# Binder mutations against a Fructobacillus HicB family antitoxin

The target is a type II toxin-antitoxin system HicB family antitoxin from Fructobacillus.

Target sequence: MKYMYYATLYPDCDCIGVNFHDFPNVNTLGKDKIEATKMAKDALKGYLLAAEDNRIQLPERTNATDIQTKNGESLLAVVADTSLVLANKKKAVKPSNCCLL

Starting minibinder sequence: PSFEEFRSFALRIAKNLPPEARVVVYSIIHMVERNGFDIEKLRASIDYLKSLKDPNDRRLASMIVDALQ

Predicted structure:
């Protein structure tokens, strides 16, 4: 199925944090906006695939005008299609260095 | 561990978790498949699993969290 939800991108030390208003448990980060956008797409799709497989009720998308943002924050419309097969995979990755302790 | 080893282990544990926690474990598996083992990108999911209310669920989830590190 095709879904769209808004992510909030926010400054997080030297990185860009990602959260979703409609999914409090879906958060990630990237080293810059390009990586943060990729992480947002992967995190949302992973959650939605799992929710479909487990028959979890999904919330209605909160409208962008109802999502409050602070200075330095931005909204990103994130589209996920759970019917599409992802071609990329990874086995090992170096840890991120953002905001450790 | 390799991704395949982690996936097999995590799936086996997740069968014994409640549906909402199981969804979080499945989303971790997807994120590791897509992006590799990067704890900082998984922090919110790990924190959720550590905060499960049922002690047996927390014990099972901690085995998955330990395998990520």
């Amino acid at each position: 199925m095709k879904y769209m939800y808004y992510a909030t991108l926010y400054p997080d030390c030297d990185c860009i944090g990602v959260n979703f208003h409609d999914f409090p448990n879906v958060n990630t980060l990237g080293k810059d906006k390009i990586e943060a956008t990729k992480m947002a797409k992967d995190a949302l799709k992973g959650y939605l695939l799992a929710a479909e497989d487990n028959r979890i009720q999904l919330p209605e998308r909160t409208n962008a005008t109802d999502i409050q943002t602070k200075n330095g924050e931005s909204l990103l419309a994130v589209v996920a299609d759970t019917s599409l097969v992802l071609a990329n995979k990874k086995k090992a990755v170096k840890p991120s260095n953002c905001c450790l302790l | 561990p390799s991704f395949e080893e982690f996936r097999s282990f995590a799936l086996r544990i997740a069968k014994n978790l409640p549906p909402e926690a199981r969804v979080v474990v499945y989303s971790i598996i997807h994120m590791v498949e897509r992006n590799g083992f990067d704890i900082e990108k998984l922090r919110a999911s790990i924190d959720y699993l550590k905060s499960l209310k049922d002690p047996n669920d927390r014990r099972l989830a901690s085995m998955i969290v330990d395998a990520l590190q």

All structures and outcomes here are computed predictions, and none is a laboratory measurement.

## R22H

Problem: Does R22H reduce the starting binder's predicted affinity for the target?

Solution: Yes, it reduces it. R22, in the binder's second helix, hydrogen bonds to target N54. With histidine, the binder has no reliable placement on the target, perhaps because the shorter side chain cannot reach that partner. R22 stays.

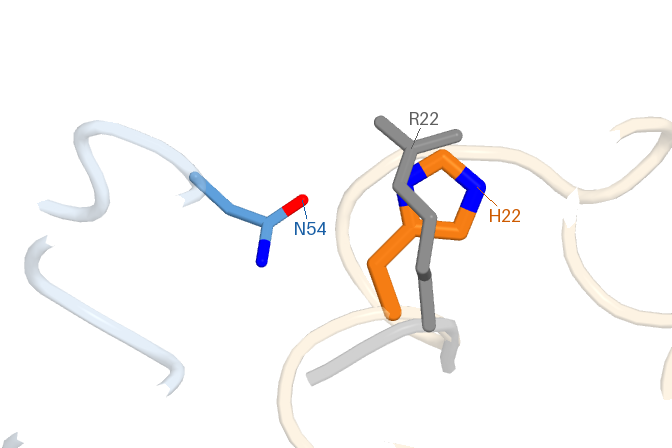
R22H overlaid on the earlier pose near target N54, with the old side chain gray, the new one orange and target residues blue. Throughout, dashed lines are the polar contacts of just the one model drawn; the discussion ignores those that don't recur across predictions.

## V32E

Problem: True or false: V32E changes the starting design's predicted binding very little.

Solution: False; modelled binding deteriorates sharply. Binder V32, in helix 2, only grazes target K90, yet the glutamate variant yields no convincing complex. The contacts do not explain this, though a charge here might disturb the binder's own packing.

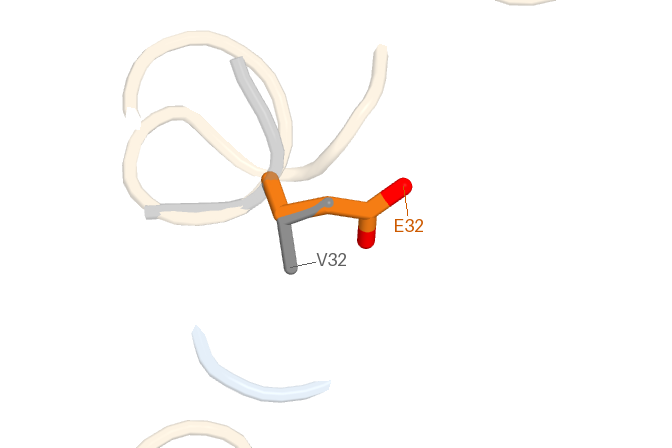
V32E overlaid on the earlier pose, with no target residue close enough to draw.

## E4W

Problem: Should we expect E4W to leave binding intact, or change it?

Solution: Change it, much for the worse in the prediction. Binder E4 lies in helix 1 without a persistent target contact, so the interface offers no clear reason why tryptophan leaves the docking uncertain. The starting design remains the reference.

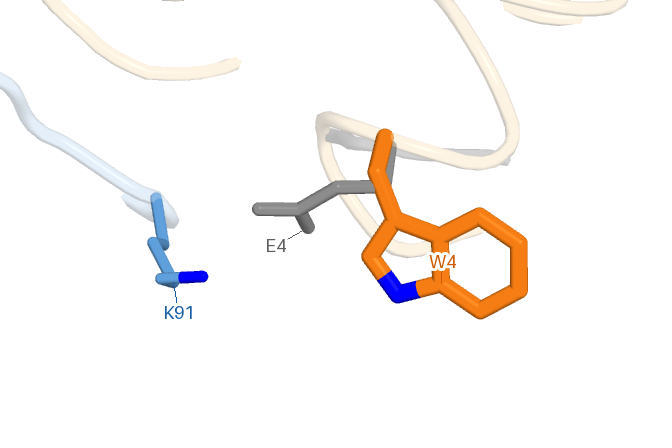
E4W overlaid on the earlier pose, with target K91.

## E40R

Problem: Predict the direction in which E40R shifts affinity.

Solution: Upward; predicted affinity rises greatly. In binder helix 3, E40 rests against target S96 and L100. R40 instead hydrogen bonds to the backbone of target S96 and C98, while its own backbone bonds to target N27. Arginine's reach and hydrogen bond donors plausibly suit the loop's carbonyl oxygens better than a carboxylate does.

Nearby, binder K41 gains packing with target T28, binder A44 meets target N25, and the backbone of binder R43 bonds to target N27. Some contacts disappear, including the hydrogen bond from binder D38 to target S96. E40R is carried forward.

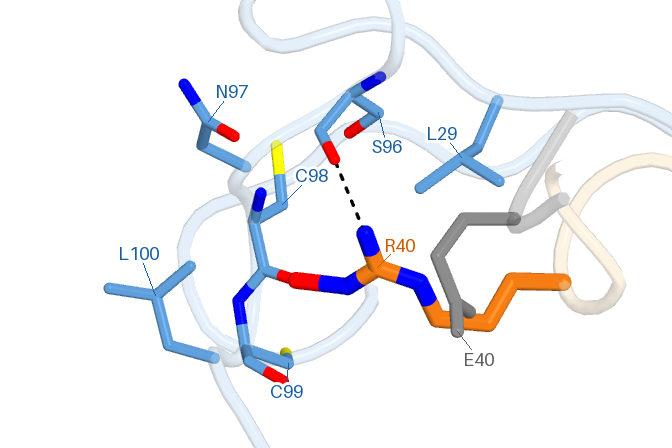
E40R with target L29 and the stretch from S96 to L100.

## N35E

Problem: Following N35E, how does the binder compare with the best design so far?

Solution: It is predicted to bind worse. Binder N35, in helix 2, lies against target M39 and V93. Glutamate keeps the M39 contact and forms a salt bridge with target K89, but sits close to the negative target D42. Repulsion may outweigh the new attraction, and N35 stays.

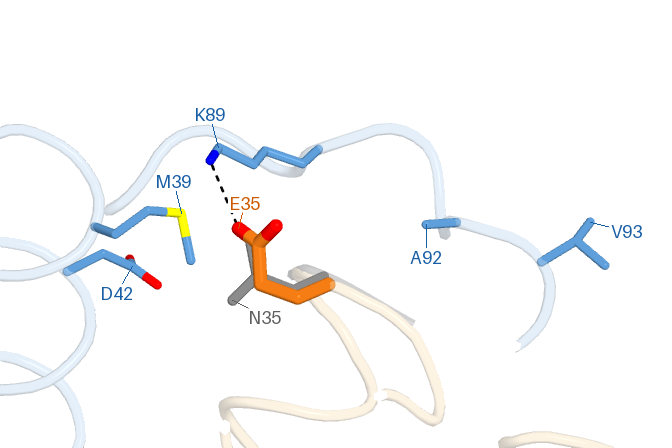
N35E with target M39, D42, K89 and V93.

## V24A

Problem: Does V24A reduce predicted binding relative to the best design so far?

Solution: Yes, severely. Binder V24, in helix 2, only brushes target N25 and Y47, and alanine makes no lasting contact. The effect spreads: binder V23 loses target A51 and I56, and binder Y26 loses target N54. Valine's bulk may help seat this end of the helix.

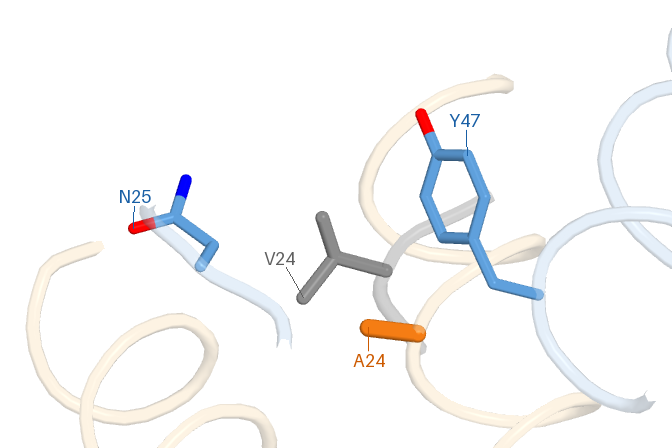
V24A with target N25 and Y47.

## R22F

Problem: True or false: compared with the best design so far, R22F changes predicted binding very little.

Solution: False; computed binding deteriorates greatly. Phenylalanine touches target N54 but cannot replace arginine's hydrogen bond, and binder Y26 loses its own contact with N54. Together with R22H, this suggests that the position suits a long, flexible donor better than a ring.

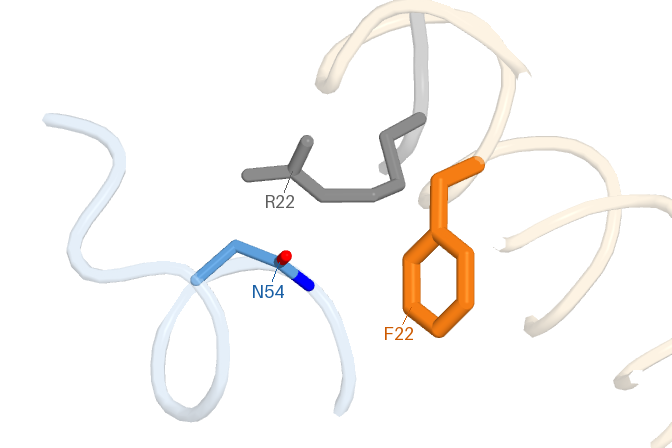
R22F beside target N54.

## M31D and R40Y

Problem: Should we expect M31D with R40Y to leave binding intact, or change it?

Solution: Change it; predicted binding is far worse. Binder M31 had packed against target A43, and binder R40 had bonded to target N27, S96 and C98. The variant has no dependable bound arrangement. Burying a charge and removing arginine's donors could both hurt, but their effects cannot be separated.

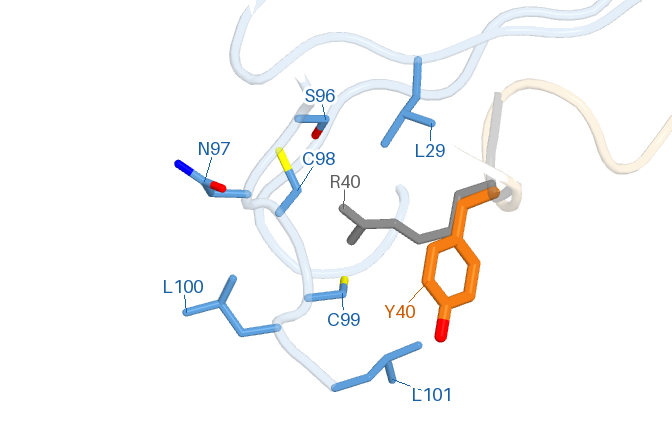
R40Y overlaid on the earlier pose, with target L29 and S96 through L101.

## N35D and R40D

Problem: Predict the direction in which N35D with R40D shifts affinity.

Solution: Downward; expected affinity drops steeply, and the complex becomes uncertain. Binder D35 might repel target D42, as proposed for glutamate, while the side chain of binder D40 cannot donate arginine's hydrogen bonds to the target backbone. Either or both could be responsible, and neither is kept.

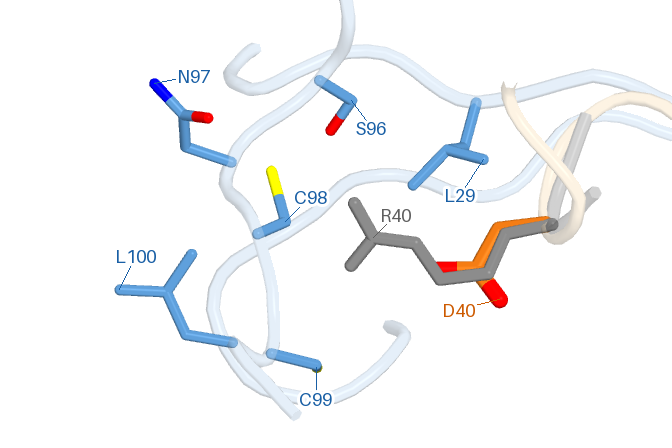
R40D overlaid on the earlier pose, with target L29 and S96 through L100.

## A21V and Y26D

Problem: Following A21V and Y26D, how does the binder compare with the best design so far?

Solution: It is predicted to bind better. Both positions lie in binder helix 2. Y26 leans on target A50 and N54, whereas D26 keeps the A50 contact and hydrogen bonds to N54. Position 21 has no consistent target contact before or after. The new bond is a plausible contributor, but neither mutation is tested alone. Both are carried forward with E40R.

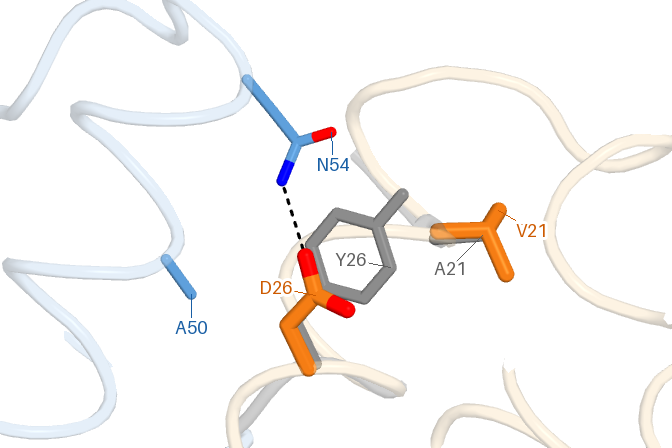
Y26D and A21V with target A50 and N54.

## N35T

Problem: Does N35T reduce predicted binding?

Solution: No, modelled binding holds. In the best design so far, binder N35 only skims target M39, D42 and A92, while threonine settles against M39. A small neutral residue seems acceptable here, unlike the earlier glutamate. With no clear gain, N35 stays.

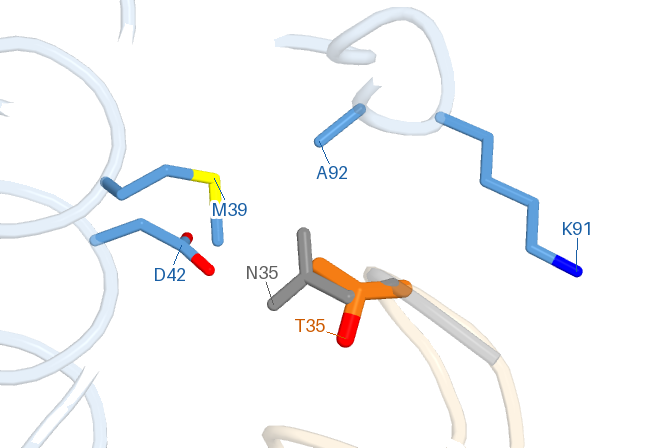
N35T with target M39, D42, K91 and A92.

## D38L

Problem: True or false: compared with the best design so far, D38L changes predicted binding very little.

Solution: False; it deteriorates markedly. D38, in the binder loop before helix 3, packs against target P95. Leucine makes only glancing contact with target V93, K94 and P95. Aspartate often stabilizes the start of a helix, so losing it might also unsettle the segment carrying binder R40.

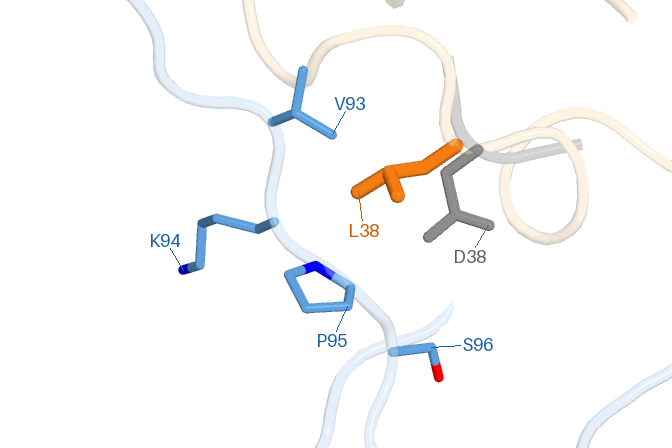
D38L with target V93, K94, P95 and S96.

## R40D

Problem: Should we expect R40D alone to leave binding intact, or change it?

Solution: Change it, with a large predicted loss. Binder R40 here bonds to the backbone of target S96 and C99, and through its own backbone to target N27. Aspartate merely rests against S96. Binder H30, K41 and R43 also lose contacts with target D42, T28 and N27, respectively. As with the original glutamate, an acid appears poorly matched to this loop.

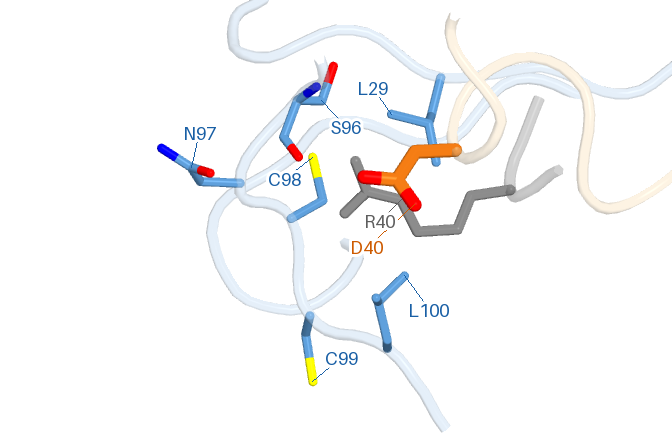
R40D with target L29 and S96 through L100.

## D26S

Problem: Predict the direction in which D26S shifts affinity.

Solution: Neither direction; predicted affinity is about the same. Binder D26 contacts target A50 and hydrogen bonds to target N54, while serine scarcely reaches either. That bond therefore seems dispensable, and the earlier gain may owe something to removing tyrosine or adding binder V21. D26 stays.

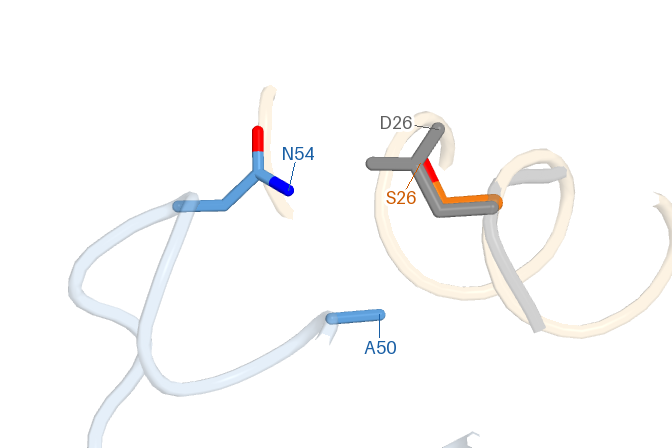
D26S with target A50 and N54.

## A44Y

Problem: Following A44Y, how does the binder compare with the best design so far?

Solution: It is predicted to bind far worse. Binder A44, in helix 3, fits against target N25, V26 and N27, with its backbone bonded to N27. Tyrosine retains only packing with N27, and binder V23, S27 and H30 lose contacts too. The large ring probably wedges apart closely fitting surfaces.

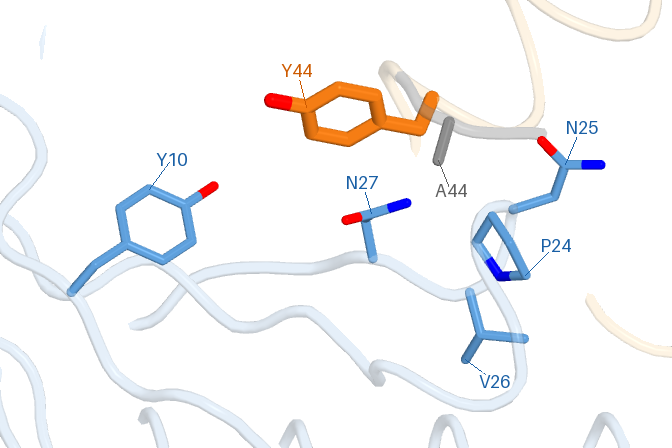
A44Y with target Y10 and P24 through N27.

## S27H

Problem: Does S27H reduce predicted binding?

Solution: No, it increases it. Binder S27, in helix 2, touches target Y47. Histidine keeps that contact, reaches target V26 and A43, and hydrogen bonds to the backbone of Y47. Its polar ring appears to fill space that serine leaves open between a target loop and helix. S27H is carried forward.

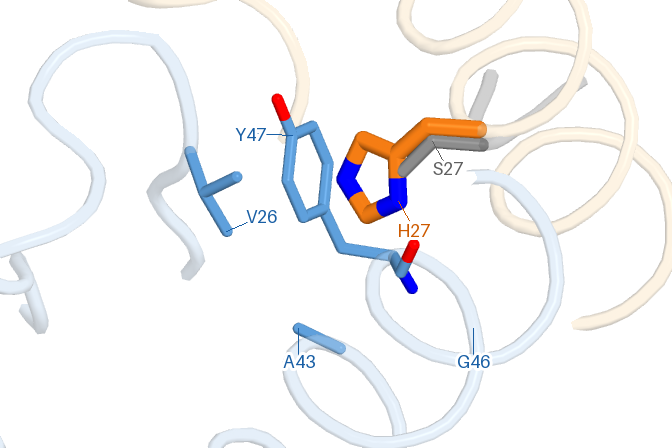
S27H with target V26, A43, G46 and Y47.

## M31R and K41F

Problem: True or false: compared with the best design so far, M31R with K41F changes predicted binding very little.

Solution: False; computed binding deteriorates substantially. Binder R31 keeps methionine's contact with target A43 and adds hydrogen bonds to target T28 and the backbone of target N27. Binder F41 keeps lysine's packing with target T28, L29 and M39 and adds P95. These contacts do not account for the loss. Burying arginine or removing lysine's charge might be costly, but neither mutation can be singled out. Both are dropped.

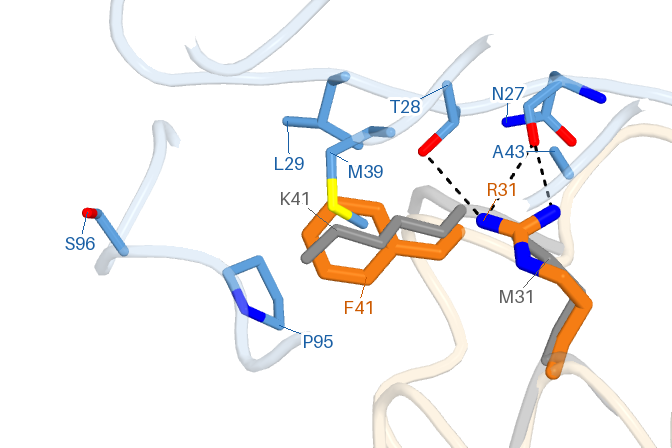
K41F and M31R with target N27, T28, L29, M39, A43 and P95.

## A21V, Y26D, S27H and E40R together

The best design overall carries these four mutations. It is predicted to bind far better than the start, with a confidently modelled interface.

Final sequence: PSFEEFRSFALRIAKNLPPEVRVVVDHIIHMVERNGFDIRKLRASIDYLKSLKDPNDRRLASMIVDALQ

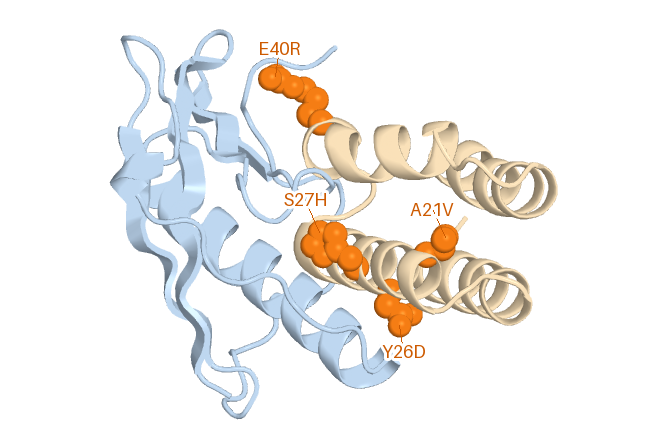
The final complex, with the target pale blue, the binder pale orange and side chains that differ from the start as orange spheres.

The predictions favor a binder whose helix 2 follows the target helix from D42 to N54. Binder V23 supplies hydrophobic packing around target Y47, A50 and A51, binder M31 covers target A43, and binder H30 and R34 make polar contacts with target D42. Along this binder helix, the preferred choices are arginine at 22, valine over alanine at 24, and histidine over serine at 27. Either aspartate or serine serves at 26, alongside valine at 21.

In binder helix 3, the predictions favor arginine at 40, near target N27 and the loop around S96, and a small residue at 44 that lets the helix approach target N25 through N27. They disfavor acids at binder positions 35 and 40, rings at 22 and 44, and M31R combined with K41F. They also favor keeping binder E4, V32 and D38, since sparse contact with the target does not make a position safe to change.